The starting design is a 119-residue nanobody modelled against the strands and neighbouring loops of a KOW domain-containing protein from Syntrophomonadaceae. All structures and changes in binding described here are computed, not measured.

Target sequence: MDLGDLVVVSKSGHPFNGLSGKIVGRRGNYTPDDPIFLVFIKNRARSFLIPQSMLRLMEPSEIEVTKNIADWPF

Starting nanobody: EVQLLESGGGLVQPGGSLRLSCAASGRSISIFDMAWFRQAPGKERELVSEIFRDGGTLYADSVKGRFTISRDNSKNTLYLQMNSLKPEDTAVYYCNALLQRGLKITQYWGQGTLVTVSS

Modelled complex:
């Protein structure tokens, strides 16, 4: 996962589970092998810290729909 | 618990400048990721800029190069320097503080300060 990647929060019990986001930075690690990303969450209109283990990359079909209808401030 | 109070809004001509302040009380702002939001009449609230605990910043494309977010932890105050103001910048500006602890996400909001850019 890299800066600018489109992602979905994918963690049962996370308050943003299922919401779409964009990686806008990286801030340390949750565990040695689990980096923490700064993720702009569209539905919440701001960035949050979310470990990589709680994210999945959007699939190509999801990316096409998101790019066509999403209005991202970054 | 933290309380946020914005100030510095007002009426300014296009091309002018304003500096917004957000005074925090109750907790040190050093533990929060801070942000400015704005809401124009008839529009959804939108993110203007963020400043993170590590000092990193983000700006909406619409304000990049014109606005500067900063904070002074010793004064417990967040700032927004707004230069080259346009009529499209007219809005109520809100201060926001974010605290994340595990899956617990807490936000605090100020009451807002009105900025009007008009000739």
């Amino acid at each position: 996962m890299d800066l600018g990647d489109l992602v979905v929060v994918s963690k049962s019990g996370h308050p943003f589970n299922g919401l779409s986001g964009k990686i806008v930075g990286r801030r340390g690690n949750y565990t040695p092998d689990d980096p923490i990303f700064l993720v702009f969450i569209k539905n919440r209109a701001r960035s949050f810290l979310i470990p990589q283990s709680m994210l999945r990359l959007m699939e190509p079909s999801e990316i096409e729909v998101t790019k066509n209808i999403a209005d991202w401030p970054f | 618990e933290v309380q946020l109070l914005e100030s510095g809004g007002g009426l300014v001509q296009p091309g002018g400048s304003l500096r917004l302040s957000c005074a925090a009380s109750g907790r040190s702002i050093s533990i929060f990721d801070m942000a400015w939001f704005r809401q124009a009449p008839g529009k959804e609230r939108e993110l203007v800029s963020e400043i993170f605990r590590d000092g990193g910043t983000l700006y909406a494309d619409s304000v990049k190069g014109r606005f500067t977010i900063s904070r002074d932890n010793s004064k417990n105050t967040l700032y927004l320097q707004m230069n080259s103001l346009k009529p499209e910048d007219t809005a109520v500006y809100y201060c926001n503080a974010l605290l994340q602890r595990g899956l617990k996400i807490t936000q605090y909001w100020g009451q807002g300060t009105l900025v009007t850019v008009s000739s």

Residues are numbered sequentially along each chain. From the binder's CDR2 loop, E50 forms a salt bridge with target R46 and hydrogen bonds with S47. Nearby, binder F52 rests on target L38 and S47, binder D54 pairs with target R27, and binder L58 meets target V24 and F74.

In CDR3, N96 hydrogen bonds to target R46, and Q100 to the backbone of target L49. Binder L98 and I105 lie against target F48, while binder L103 reaches target H14 and M54. The nanobody's framework adds contacts through F37, L47 and D61. Each design is compared with the baseline, the best design so far.

## Design 1: positions 58 and 103

In the predictions, L58->I with L103->Y appears to boost binding. I58 keeps the contacts with target V24 and F74, while Y103 keeps target H14 and M54 and adds P15. Binder A35 and E50 also settle against target R46. Aromatic rings fit well against proline, which may help, though either mutation could be responsible. Both are carried forward.

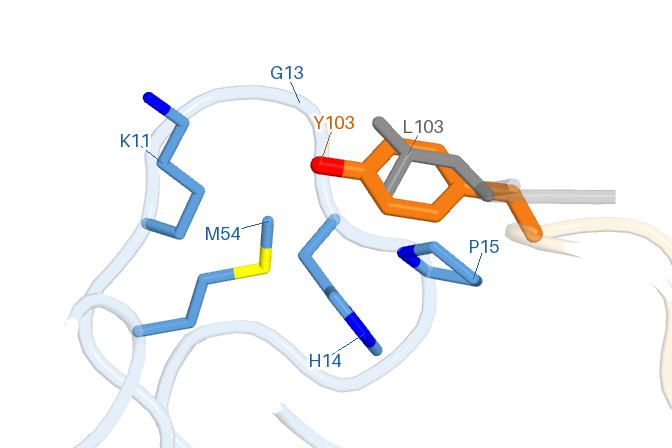
L103->Y beside target H14, P15 and M54, with the old side chain gray, the new one orange and target residues blue. Here and below, any dashes link polar atoms that lie close in one sampled model; the text counts only contacts that most of the models share.

## Design 2: positions 100 and 103

Were the binder to take on Q100->E and Y103->F, the expected result would be a large loss of binding. The variant cannot be placed reliably, so its contacts are unknown. Baseline Q100 hydrogen bonds to the backbone of target L49, and glutamate lacks the amide donor that bond may need.

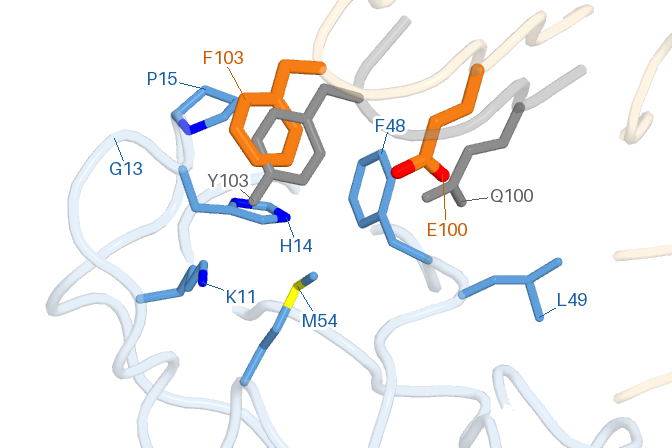
Q100->E and Y103->F with target H14, P15, F48, L49 and M54.

## Design 3: positions 59 and 100

With Y59->H and Q100->R, predicted binding deteriorates sharply. In the baseline, Y59 only grazes target F74, whereas Q100 is bonded to target L49. A long, charged arginine may fit poorly there, but no trustworthy pose emerges to check this.

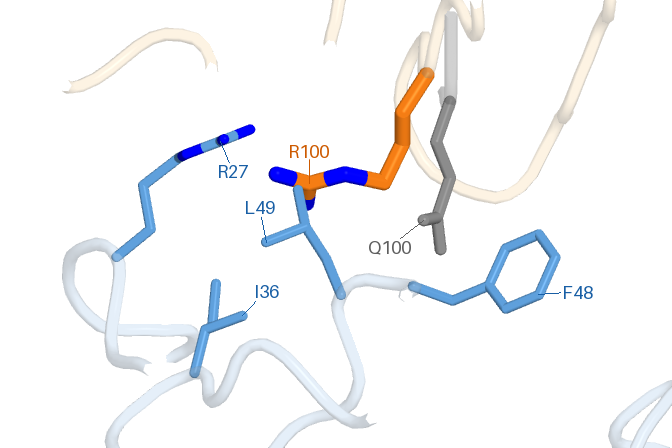
Q100->R laid onto the baseline pose, with target R27, I36, F48 and L49.

## Design 4: positions 33 and 59

Modelled binding by the D33->Y, Y59->K variant trails the baseline by far. D33 has a salt bridge to target R27 and a backbone hydrogen bond to R46; the bulky, neutral tyrosine merely leans on R46. K59 finds no lasting partner. The whole binder sits differently, so the loss is hard to assign.

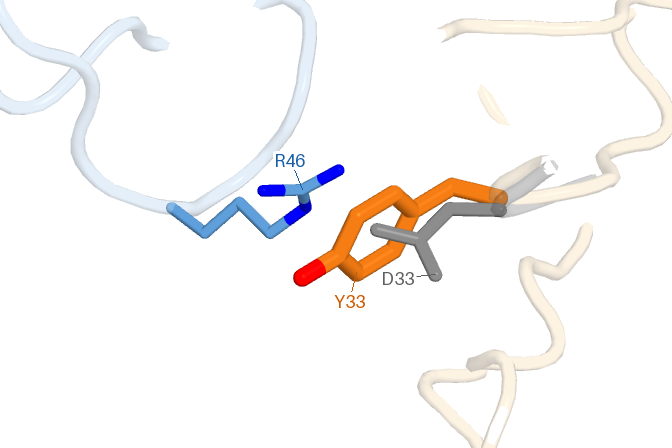
D33->Y beside target R46, with the old binder laid onto the new pose.

## Design 5: positions 33 and 34

The D33->Q, M34->W variant brings no clear gain or loss in predicted binding. Q33 gives up the salt bridge to target R27, keeps the backbone bond to R46 and adds a hydrogen bond to the S47 backbone, which may compensate. W34, like the methionine, only brushes target R46, and binder I58 loses target V24. Neither mutation is kept.

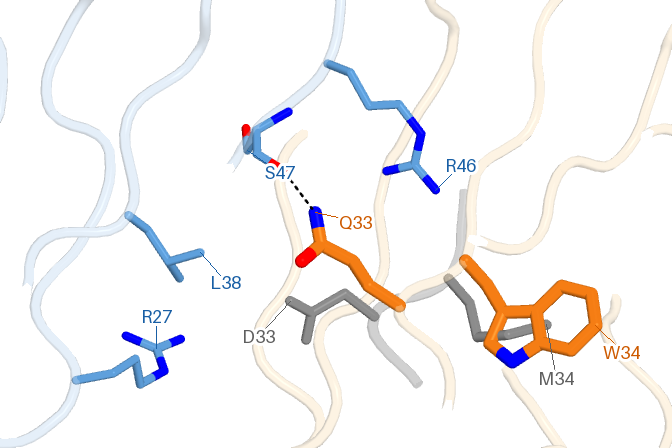
D33->Q and M34->W with target R27, L38, R46 and S47.

## Design 6: positions 56 and 103

As modelled, G56->R with Y103->F appears to compromise binding severely. Position 56 has no stable contact before or after. The binder changes pose, and the ring at 103 leaves target H14 and P15 for Y30, I36, L49 and P51, retaining M54. Fresh hydrophobic contacts evidently do not guarantee a better design.

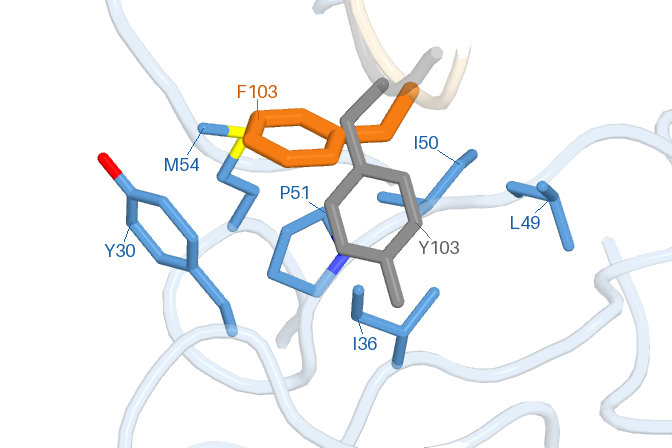
Y103->F among target Y30, I36, L49, P51 and M54, with the old binder laid onto the new pose.

## Design 7: positions 59 and 96

Adopting Y59->P and N96->E would bring a loss of predicted binding. E96 turns a hydrogen bond with target R46 into a salt bridge, which looks attractive, but binder A35 and E50 lose their packing against that arginine. P59 still only skims target F74. The added acid may disturb the fit around R46, or proline may strain the binder's backbone.

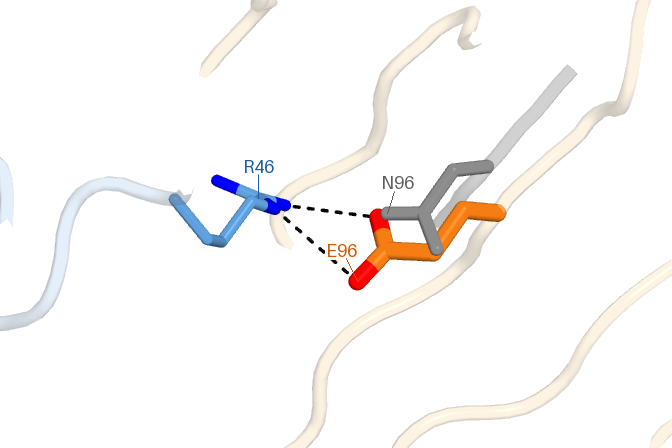
N96->E beside target R46.

## Design 8: positions 98 and 103

For the L98->I, Y103->V variant, computed binding deteriorates greatly. I98 keeps leucine's partners, target R46 and F48. V103 still touches target H14 and P15 but loses M54. Valine may be too short to span this patch, although the altered branching at 98 could also cost something.

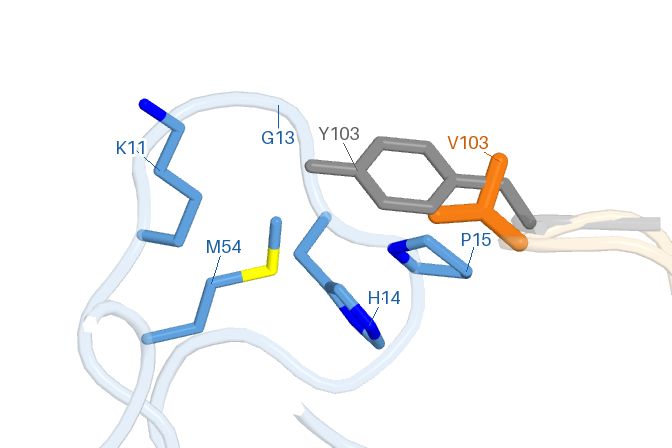
Y103->V with target H14, P15 and M54.

## Design 9: positions 35 and 53

Predicted binding with A35->L and R53->Q falls far behind the baseline. A35 sits against target R46, whereas L35, in a changed pose, just grazes target R44. Q53 removes a positive charge near target R27 but loses that contact too. One reading is that leucine is too large for the space beside R46.

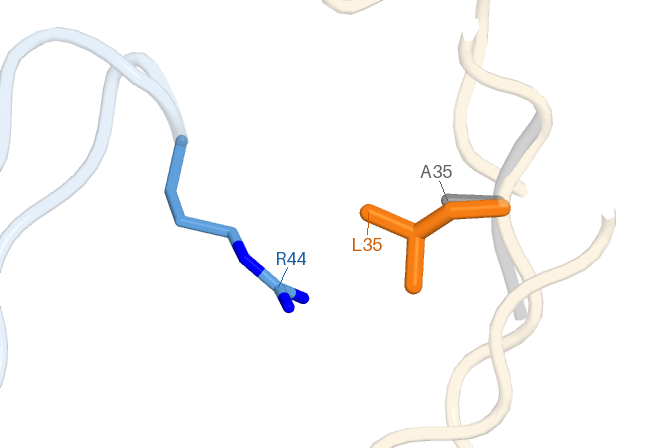
A35->L near target R44, with the old binder laid onto the new pose.

## Design 10: positions 58 and 98

The I58->L, L98->I variant is one to drop, with much weaker binding predicted. The binder shifts: residue 58 leaves target V24 and F74 for a faint touch on A45, and residue 98 trades target R46 for F16 and R44 while keeping F48. Since L58 suits the starting pose, suspicion falls on I98, shared with design 8 but never tested alone.

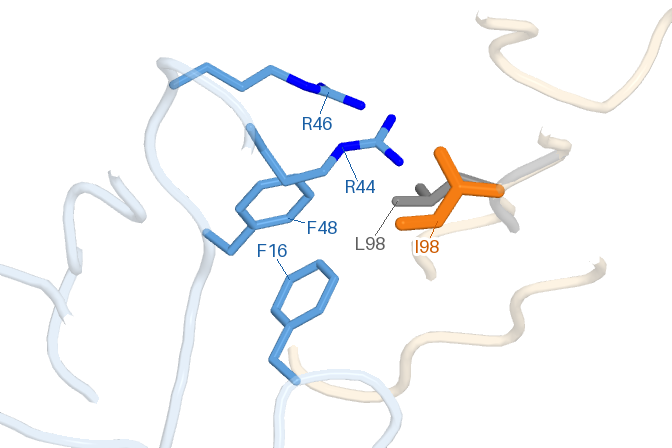
L98->I with target F16, R44, R46 and F48, the old binder laid onto the new pose.

## Design 11: positions 50 and 52

By the calculations, E50->R with F52->L appears to weaken binding drastically. No dependable pose is found. Arginine replaces the acid paired with target R46, plausibly turning attraction into repulsion, and leucine removes the ring that covers target V24, L38 and S47.

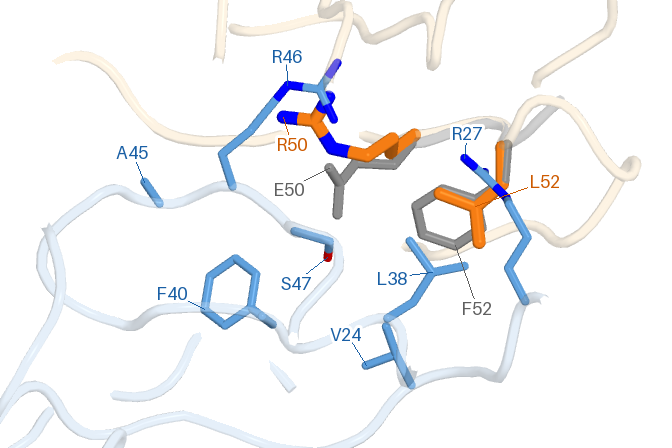
E50->R and F52->L laid onto the baseline pose, with target V24, L38, R46 and S47.

## Design 12: positions 52 and 103

Were the binder to carry F52->H and Y103->F, predicted binding would decline. The smaller, more polar H52 keeps target L38 but loses V24 and S47, and binder E50 packs less closely with target R46. F103 holds tyrosine's contacts and adds target G13. This points toward position 52, without ruling out a role for the missing hydroxyl.

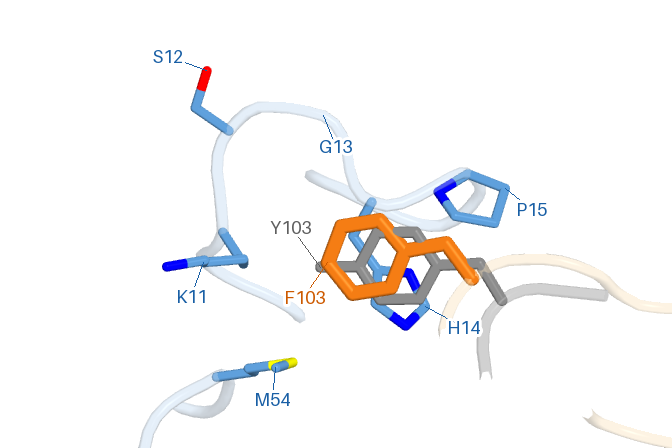
Y103->F with target G13, H14, P15 and M54.

## Design 13: positions 52 and 53

For the F52->W, R53->I variant, binding is predicted to improve. The broader ring of W52 keeps target V24 and L38 and exchanges S47 for G25, where the lack of a side chain lets a flat ring approach. I53 lies against target R27 as arginine does, but without the like charge. Better coverage and relief of repulsion may both contribute, and both mutations join the baseline.

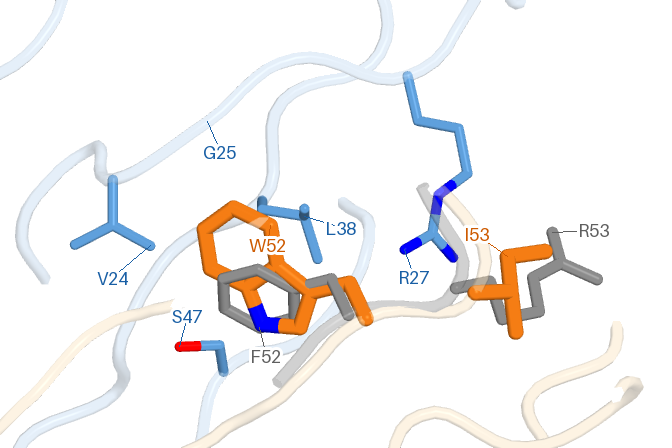
F52->W and R53->I with target V24, G25, R27, L38 and S47.

## Design 14: positions 33 and 103

Computed binding with D33->Q and Y103->L lags far behind the new baseline. L103 retains target H14 and P15 but loses G13 and M54. Q33 swaps its bonds to target R27 and R46 for the S47 backbone, and binder D54 pairs with R27 as binder I53 loses it. Q33 is tolerated in design 5, which suggests the lost ring matters, though the backgrounds differ.

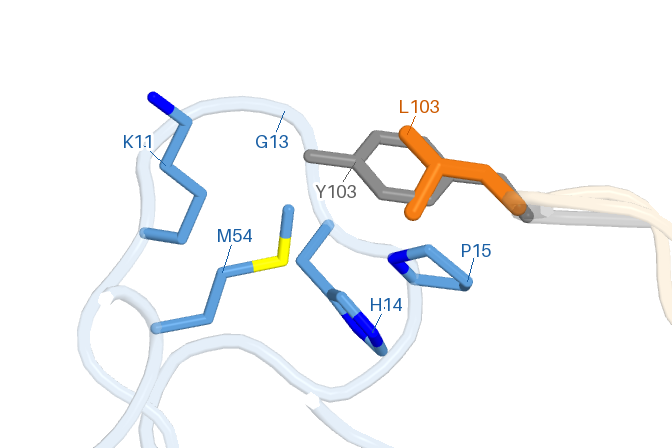
Y103->L with target G13, H14, P15 and M54.

## Design 15: positions 33 and 58

The D33->N, I58->V variant is set aside, as it is expected to bind far worse. Neutral N33 loses the salt bridge to target R27, and the shorter V58 keeps target F74 but not V24. Binder W52 also leaves V24, for target S47, F48 and L49, and packing around target R46 loosens. This wider rearrangement may explain the size of the loss.

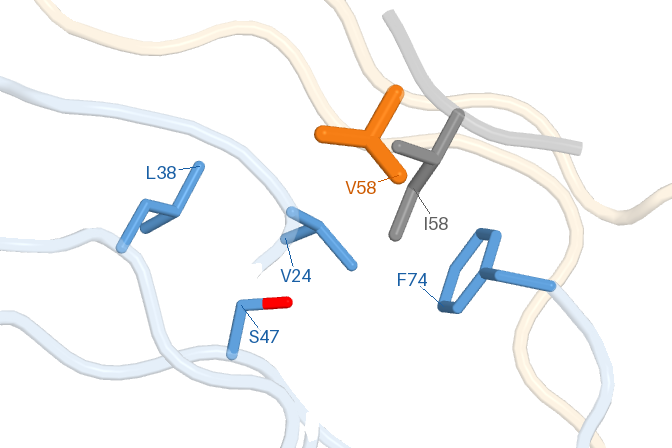
I58->V with target V24, L38, S47 and F74.

## Design 16: positions 33 and 53

In the model, D33->E with I53->W appears to impair binding greatly. E33 keeps the charge and the backbone bond to target R46, yet loses the salt bridge to R27. W53 makes no sustained contact, and binder W52 slips off target G25. Binder D54 picks up R27, apparently without making up the difference. The larger side chains may simply fit poorly.

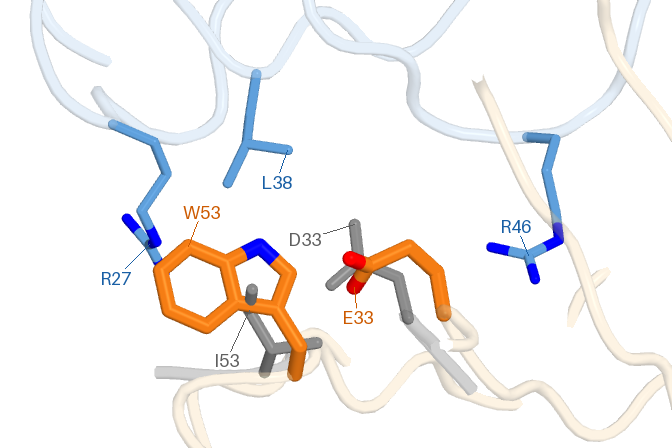
D33->E and I53->W with target R27, L38 and R46.

## Design 17: positions 54 and 100

Taking on D54->W and Q100->F would cause a steep fall in predicted binding. The pose changes, and position 54 loses its slight touch on target R26. F100 rests on target F48 instead of L49, and its ring cannot supply glutamine's hydrogen bond. As in designs 2 and 3, losing the amide is a plausible cause.

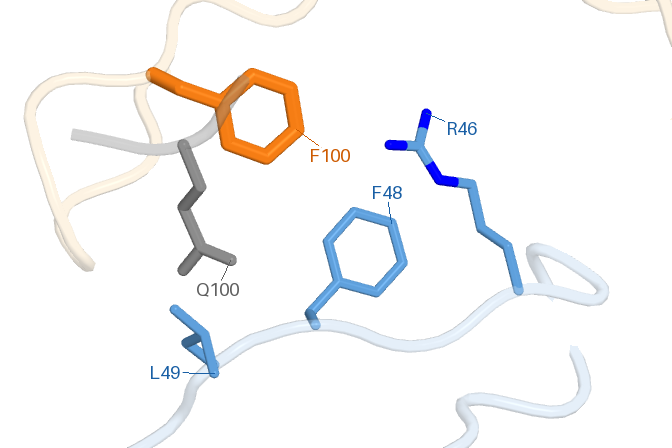
Q100->F with target R46, F48 and L49.

## Design 18: positions 50 and 58

With E50->T and I58->F, modelled binding deteriorates severely. In an altered pose, the short, neutral T50 loses the bonds to target R46 and S47 and scarcely reaches R44. F58 leaves target V24 and F74 for A45. Together with design 11, this suggests that E50 helps anchor the binder.

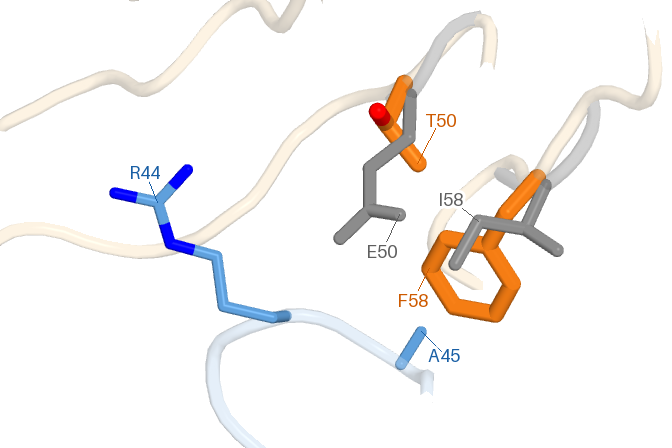
E50->T and I58->F near target R44 and A45, with the old binder laid onto the new pose.

## What the predictions favor

The best design is design 13, carrying F52->W, R53->I, L58->I and L103->Y. It is predicted to bind far better than the start, with a confidently modelled interface.

Final nanobody: EVQLLESGGGLVQPGGSLRLSCAASGRSISIFDMAWFRQAPGKERELVSEIWIDGGTIYADSVKGRFTISRDNSKNTLYLQMNSLKPEDTAVYYCNALLQRGYKITQYWGQGTLVTVSS

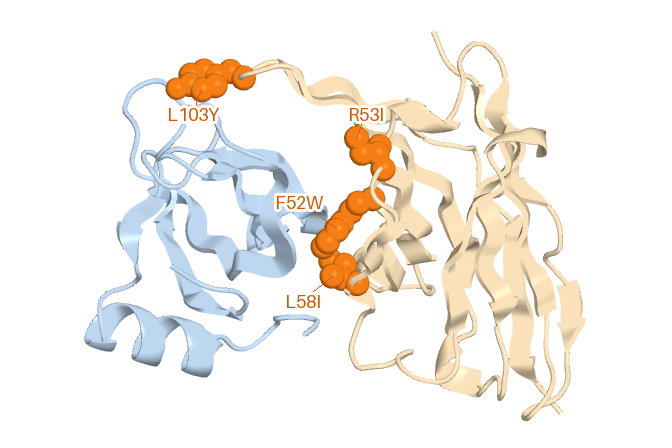
The final complex, with the target pale blue, the binder pale orange and side chains that differ from the start as orange spheres.

Because the mutations come in pairs, preferences at single positions are inferences. The predictions favor enclosing target R46 with an acid at binder position 50, a small residue at 35, and the existing F37, N96 and L98. Near target R27, they favor aspartate at binder position 33, although glutamine passes in one setting, and a moderately sized, uncharged side chain at 53.

For the hydrophobic surface of target V24, G25, L38 and F74, the preferred binder residues are tryptophan at 52 and isoleucine at 58. In CDR3, they are glutamine at 100 for the backbone of target L49, and tyrosine at 103 to span target H14, P15 and M54.

The predictions argue against positive charge facing the target's arginines, extra bulk at binder position 35, smaller side chains at 52 or 103, and replacing E50 or Q100. Even conservative swaps such as D33->E and L98->I call for caution, since this surface seems to depend on shape as well as chemistry.